The target is a bacterial crossover junction endodeoxyribonuclease of the RusA family.

Target sequence: MIWTDHSVIRGPMGGVLYPVCPVPAPRQVRSDKWKPRPMVQKYRAFRDHIRLLKPRVENGAEIIFYLPMPKSWSKKKKSEMDGQPHRQTPDLDNLAKSFLDSVFDSDAHFSALCLEKYWAKQGGIEVVNEQG

Starting nanobody, numbered sequentially along the chain: EVKLVESGGGLVQPGGSLRLSCAASGSKFILALMGWYRQTPGKQRDLVADISSRGYTAYGDSVKGRFTISRDNTKNTVYLQMNSLKPEDTAVYYCYGEYYSLERYWGQGTQVTVSS

All structures and binding outcomes here are computed predictions, not experimental measurements.

## Step 1: S101R, L102F and R104I

With the CDR3 mutations S101R, L102F and R104I, the nanobody ranked far lower than the starting design, which remained the running best. Binder Ser101 had formed a backbone hydrogen bond with target Lys121, and binder Leu102 had nestled among target Pro12, Leu17, Tyr66 and Gln122. Binder Arg104 had only grazed target Ile9. The variant could not be placed reliably on the target. Larger side chains may have crowded the loop, but no single mutation could be blamed.

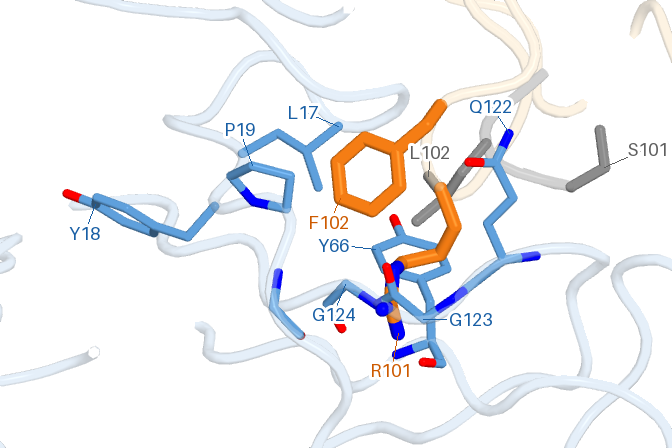
S101R and L102F overlaid on the earlier pose near target Leu17, Tyr66 and Gln122, with old side chains gray, new ones orange and target residues blue. These views use one predicted model apiece and draw its polar contacts as dashes; the discussion ignores those that don't recur across predictions.

## Step 2: F29R

Predicted affinity fell sharply with F29R in CDR1, and the mutation was dropped. Binder Phe29 had made no consistent contact with the target, yet the arginine variant had no dependable binding orientation. The contacts did not explain the loss.

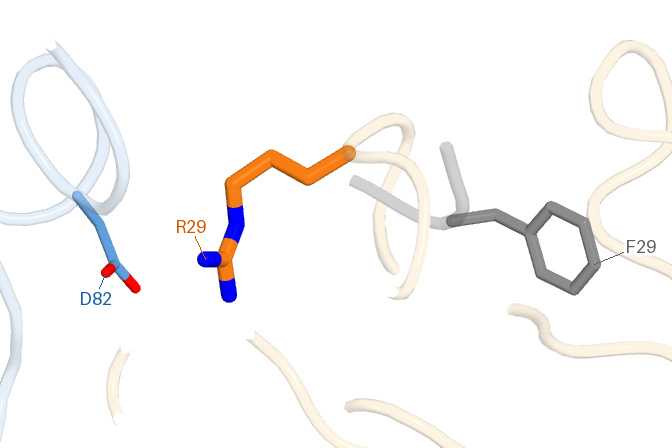
F29R overlaid on the earlier pose, beside target Asp82.

## Step 3: Y56E and E103D

The pair Y56E in CDR2 and E103D in CDR3 was disfavored by the calculation and was not kept. Binder Tyr56 had brushed target Arg10, Met13 and Gln131, whereas glutamate found no lasting partner. Binder Asp103 behaved like the glutamate before it, forming a salt bridge with target Lys121 while lying near the negative charge of target Asp82. Elsewhere, binder Arg54 stopped resting against target Met13, which may have contributed to the decline.

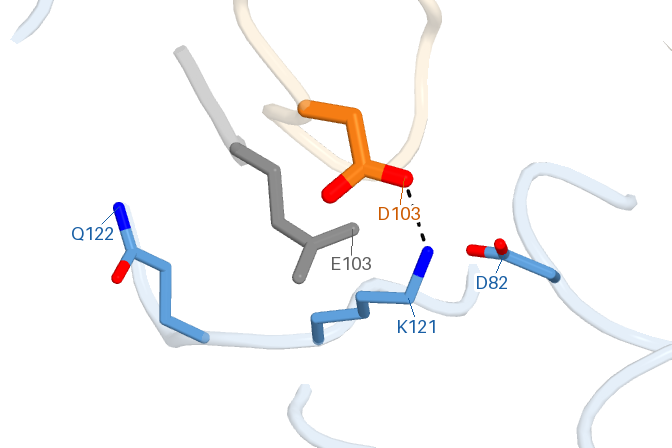
E103D with target Asp82, Lys121 and Gln122.

## Step 4: R104L

R104L in CDR3 ranked higher than the starting design and became the running best. Binder Arg104 had scarcely reached target Ile9, and leucine made no persistent contact of its own. Binder Tyr37 gained packing against target Val8, while binder Leu102 lost its backbone hydrogen bond to target Gln122. The benefit may have been indirect, arising from a small change in how the nanobody sat.

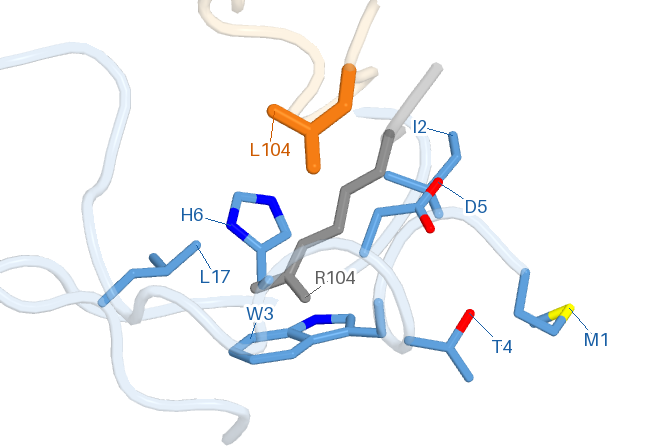
R104L with target residues including Ile2, Trp3 and Leu17.

## Step 5: S101K and L102I

Adding S101K and L102I to CDR3 made predicted affinity much lower, so both were discarded. Binder Ser101 had been bonded to the backbone of target Lys121, and binder Leu102 had lain against target Pro12, Leu17, Tyr66 and Gln122. No convincing complex emerged for the variant. Lysine could have been repelled by target Lys121, and isoleucine, which branches closer to the backbone, could have fitted the leucine site poorly.

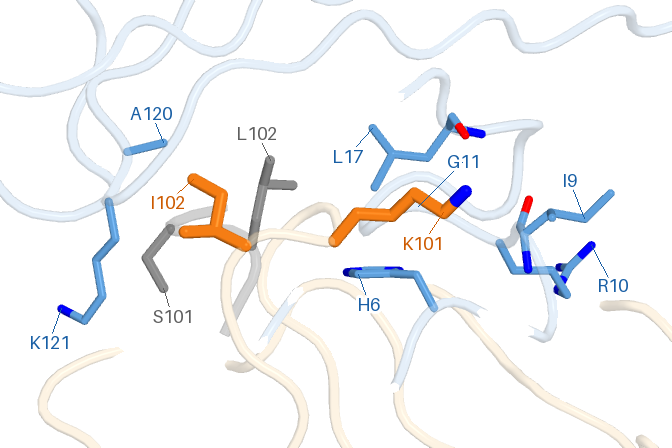
L102I and S101K overlaid on the earlier pose near target Leu17, Ala120 and Lys121.

## Step 6: A32Y, E98F and Y99Q

The calculation strongly disfavored A32Y in CDR1 combined with E98F and Y99Q in CDR3, leaving the running best unchanged. Binder Ala32 and Glu98 had both touched target Pro12, and binder Tyr99 had leaned on target Gly83. The variant's position was uncertain. Two new aromatic rings around one proline may have been too bulky, although removing the tyrosine could also have mattered.

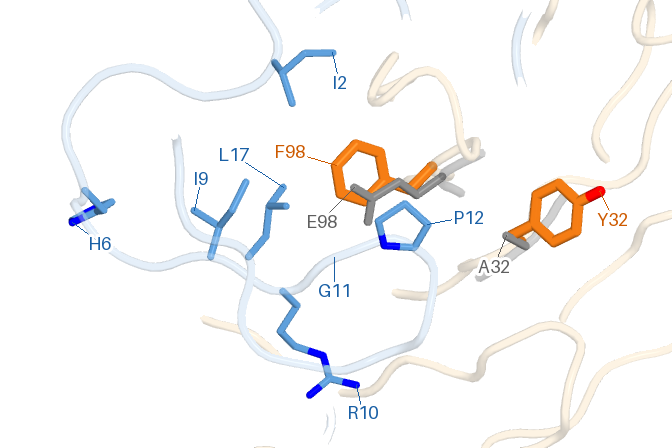
E98F and A32Y with target Arg10, Gly11, Pro12 and Leu17.

## Step 7: Y99R, Y100D and L104Y

A variant with Y99R, Y100D and L104Y in CDR3 ranked far lower and was set aside. Binder Tyr99 had contacted target Gly83, and binder Tyr100 had spread across target Pro12, Met13, Gly83 and Tyr118, while binder Leu104 had no regular partner. No trustworthy binding mode remained. Putting a charged aspartate against a largely nonpolar patch was one plausible cost, since it would have to shed water with little compensation.

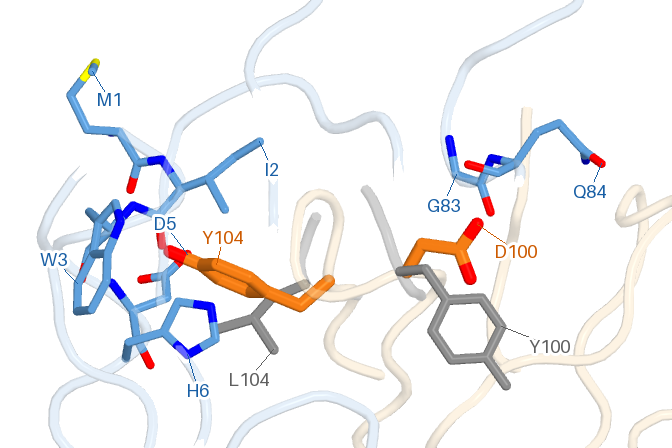
Y100D and L104Y overlaid on the earlier pose near target Ile2, Trp3, Gly83 and Gln84.

## Step 8: Y99M

Predicted affinity fell with Y99M alone, and tyrosine stayed at this CDR3 position. Binder Tyr99 had lain against target Gly83, whereas methionine only skimmed target Pro12. Neighboring binder Tyr100 also lost its contact with target Tyr118. A flat ring can sit closely over a glycine backbone, and this one may also have helped position the next residue.

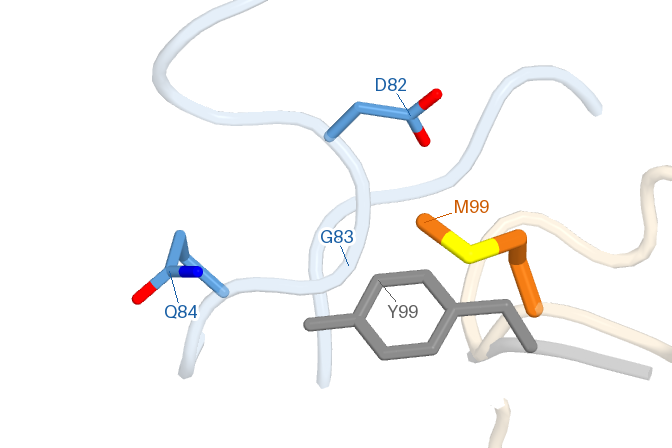
Y99M with target Asp82, Gly83 and Gln84.

## Step 9: F29R

F29R, now made in the design carrying R104L, ranked lower than the running best and was not retained. Unlike the phenylalanine, which had no stable target contact, binder Arg29 formed a salt bridge from CDR1 to target Asp82. However, the salt bridge between binder Glu103 and target Lys121 disappeared. One charge pair thus replaced another, apparently at a net cost.

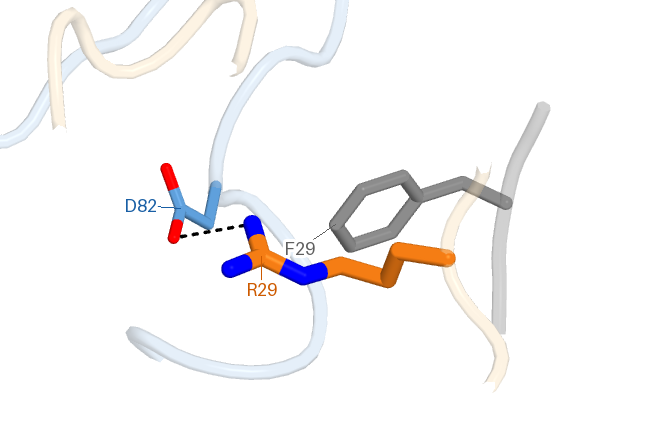
F29R beside target Asp82.

## Step 10: F29R, Y56R and Y100L

When F29R was combined with Y56R and Y100L, one mutation in each CDR, predicted affinity rose and all three entered the running best. Binder Tyr56 had only grazed target Met13 and Glu62, but arginine packed against target Gly14 and Val128 and formed a salt bridge with Glu62. Binder Leu100 kept the tyrosine's contacts with target Met13 and Tyr118 while giving up Pro12 and Gly83. Binder Arg29 only just reached target Asp82.

Elsewhere, binder Leu33 gained contact with target Arg10, and binder Glu103 lost its salt bridge to target Lys121. The new contacts at binder position 56 offered a plausible explanation for the gain, but that mutation was not tested alone.

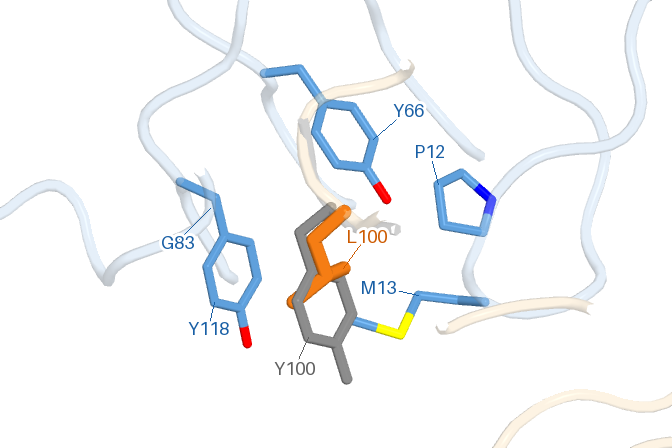
Y100L with target Pro12, Met13, Tyr66, Gly83 and Tyr118.

## Step 11: R54S, A58W and L102F

R54S and A58W in CDR2, together with L102F in CDR3, were heavily disfavored by the calculation, and none was kept. Binder Arg54 had rested on target Met13 and formed salt bridges with target Glu62 and Glu116, which serine could not reproduce. Binder Ala58 had lightly touched target Arg10, and binder Leu102 had occupied the site around target Leu17 and Tyr66. With no reliable placement for the variant, lost charge pairing and added bulk both remained possible causes.

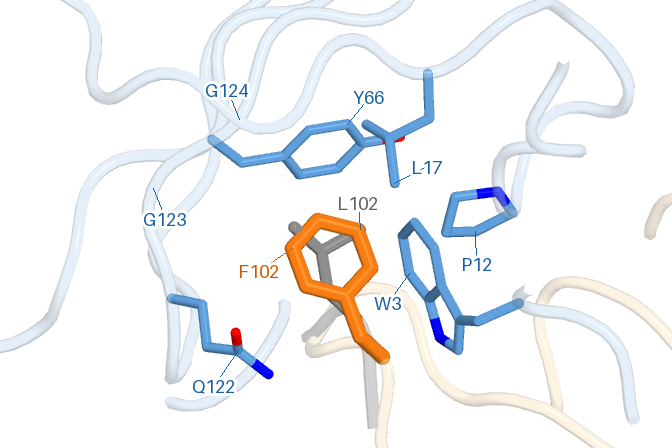
L102F with target Trp3, Pro12, Leu17, Tyr66 and Gln122.

## Step 12: E103R

Predicted affinity was higher with the CDR3 charge reversal E103R, which was carried forward. Binder Glu103 had touched target Lys121, no longer forming a salt bridge, and had sat near the like-charged target Asp82. Arginine packed against both and formed a salt bridge with Asp82, apparently outweighing its own proximity to the positive lysine. Binder Ser101 and Leu102 gained contacts with target Asp82 and Ala120, respectively, while binder Leu33 lost contact with target Arg10.

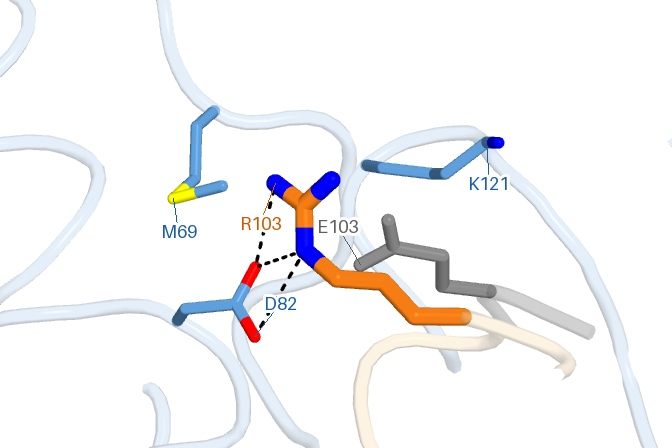
E103R with target Met69, Asp82 and Lys121.

## Step 13: L33Q

The CDR1 mutation L33Q ranked far lower, so the running best kept its leucine. Binder Leu33 had pressed against target Pro12, and the glutamine variant had no well-defined position on the target. A polar amide was probably a poor substitute for a hydrocarbon side chain beside the nonpolar proline ring.

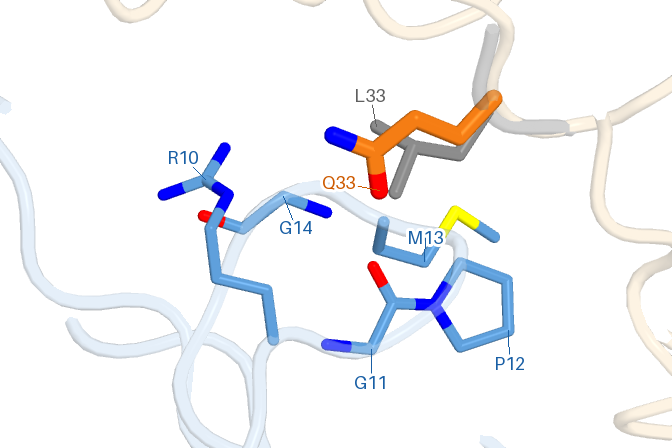
L33Q with target Arg10, Gly11, Pro12, Met13 and Gly14.

## Step 14: L100F and S101A

With L100F and S101A in CDR3, predicted affinity fell steeply, and the pair was dropped. Binder Leu100 had contacted target Met13 and Tyr118, while binder Ser101 had hydrogen-bonded to target Asp82 and the backbone of target Lys121. The variant gave no credible complex. Alanine lacks serine's hydroxyl, and position 100 had previously accommodated an aromatic ring, so losing the serine was a reasonable but unconfirmed explanation.

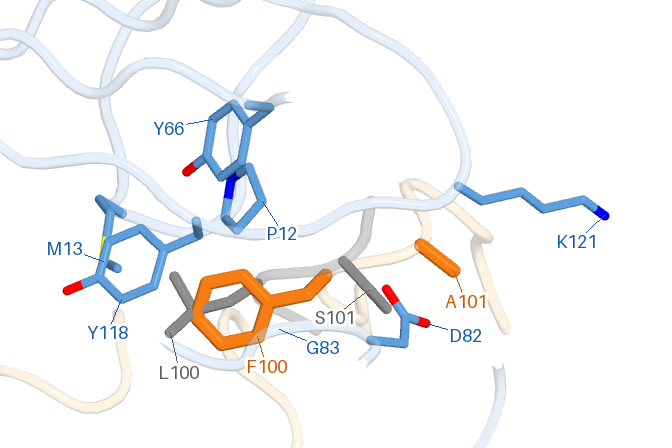
L100F and S101A with target Met13, Asp82, Tyr118 and Lys121.

## Step 15: Y96Q and E98I

The calculation favored Y96Q with E98I in CDR3, and both joined the running best. Neither residue at binder position 96 engaged the target consistently. Binder Ile98 lay against target Pro12, as the glutamate had, and binder Leu100 gained contact with target Tyr66. A nonpolar side chain may have suited the proline better than a carboxylate, although an indirect contribution from Y96Q could not be excluded.

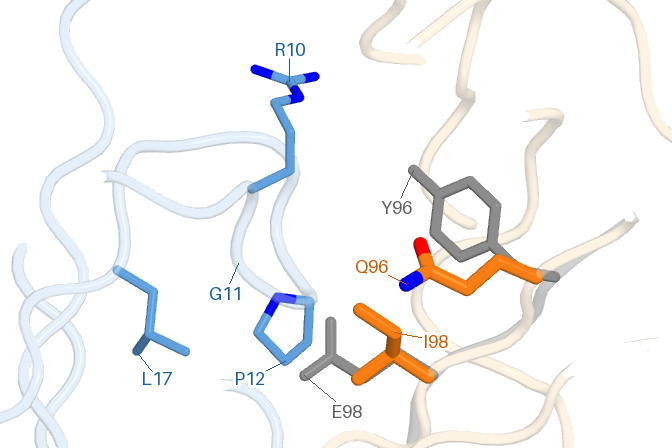
E98I and Y96Q with target Arg10, Gly11, Pro12 and Leu17.

## Step 16: L33F

L33F in CDR1 made predicted affinity far lower and was not adopted. Binder Phe33 kept leucine's contacts with target Arg10 and Pro12 and added target Gly14. However, binder Arg56 lost its hydrogen bond to the backbone of target Asn129, and binder Leu100 lost contact with target Met13. The larger ring may have gained its local contact by displacing other parts of the interface.

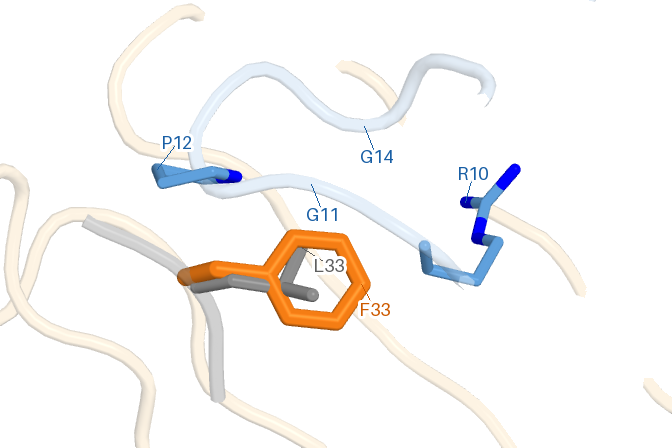
L33F with target Arg10, Gly11, Pro12 and Gly14.

## The final design

The overall best came from step 15 and carried F29R, Y56R, Y96Q, E98I, Y100L, E103R and R104L. It ranked far higher than the starting nanobody, and its interface was predicted with confidence.

Final sequence: EVKLVESGGGLVQPGGSLRLSCAASGSKRILALMGWYRQTPGKQRDLVADISSRGRTAYGDSVKGRFTISRDNTKNTVYLQMNSLKPEDTAVYYCQGIYLSLRLYWGQGTQVTVSS

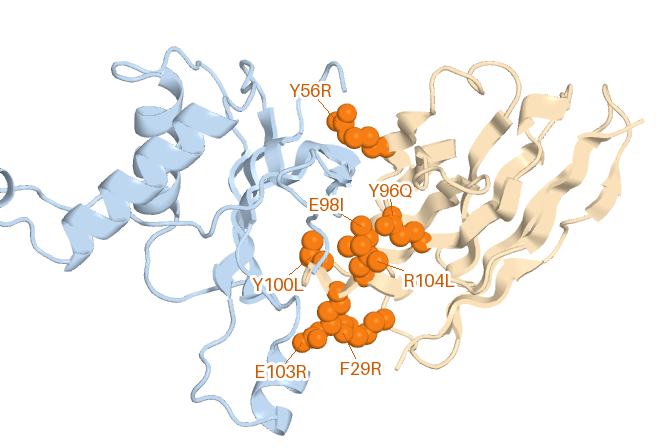
The whole final complex, with the target pale blue, the binder pale orange and side chains that differ from the start as orange spheres.

## What the predictions favored

The predictions favored compact nonpolar side chains around target Pro12 and Met13. Binder Ala32, Leu33, Ile98 and Leu102 all met the proline, with Leu102 also reaching target Leu17, Tyr66, Ala120 and Gln122. Binder Leu100 covered target Met13, Tyr66 and Tyr118. Leucine was preferred to arginine at binder position 104, where it ultimately touched target Ile2, and tyrosine to methionine at position 99.

Around this core, the favored design matched the target's charges. Binder Asp50 paired with target Arg10, binder Arg54 with target Glu62 and Glu116, and binder Arg29 and Arg103 with target Asp82. Binder Arg56 ended up against target Gly14 and Val128, hydrogen-bonded to the backbone of target Asn129. The small, polar binder Ser101 bonded to target Asp82 and the Lys121 backbone. Of the introduced arginines, only Arg103 was shown to raise predicted affinity alone, while Arg29 alone lowered it in both backgrounds.

The clearest things to avoid, by these predictions, were glutamine and phenylalanine at binder position 33. Every variant replacing binder Arg54, Ser101 or Leu102 was also strongly disfavored, though always with several mutations at once. A new salt bridge or packing contact did not ensure higher predicted affinity when contacts elsewhere were lost.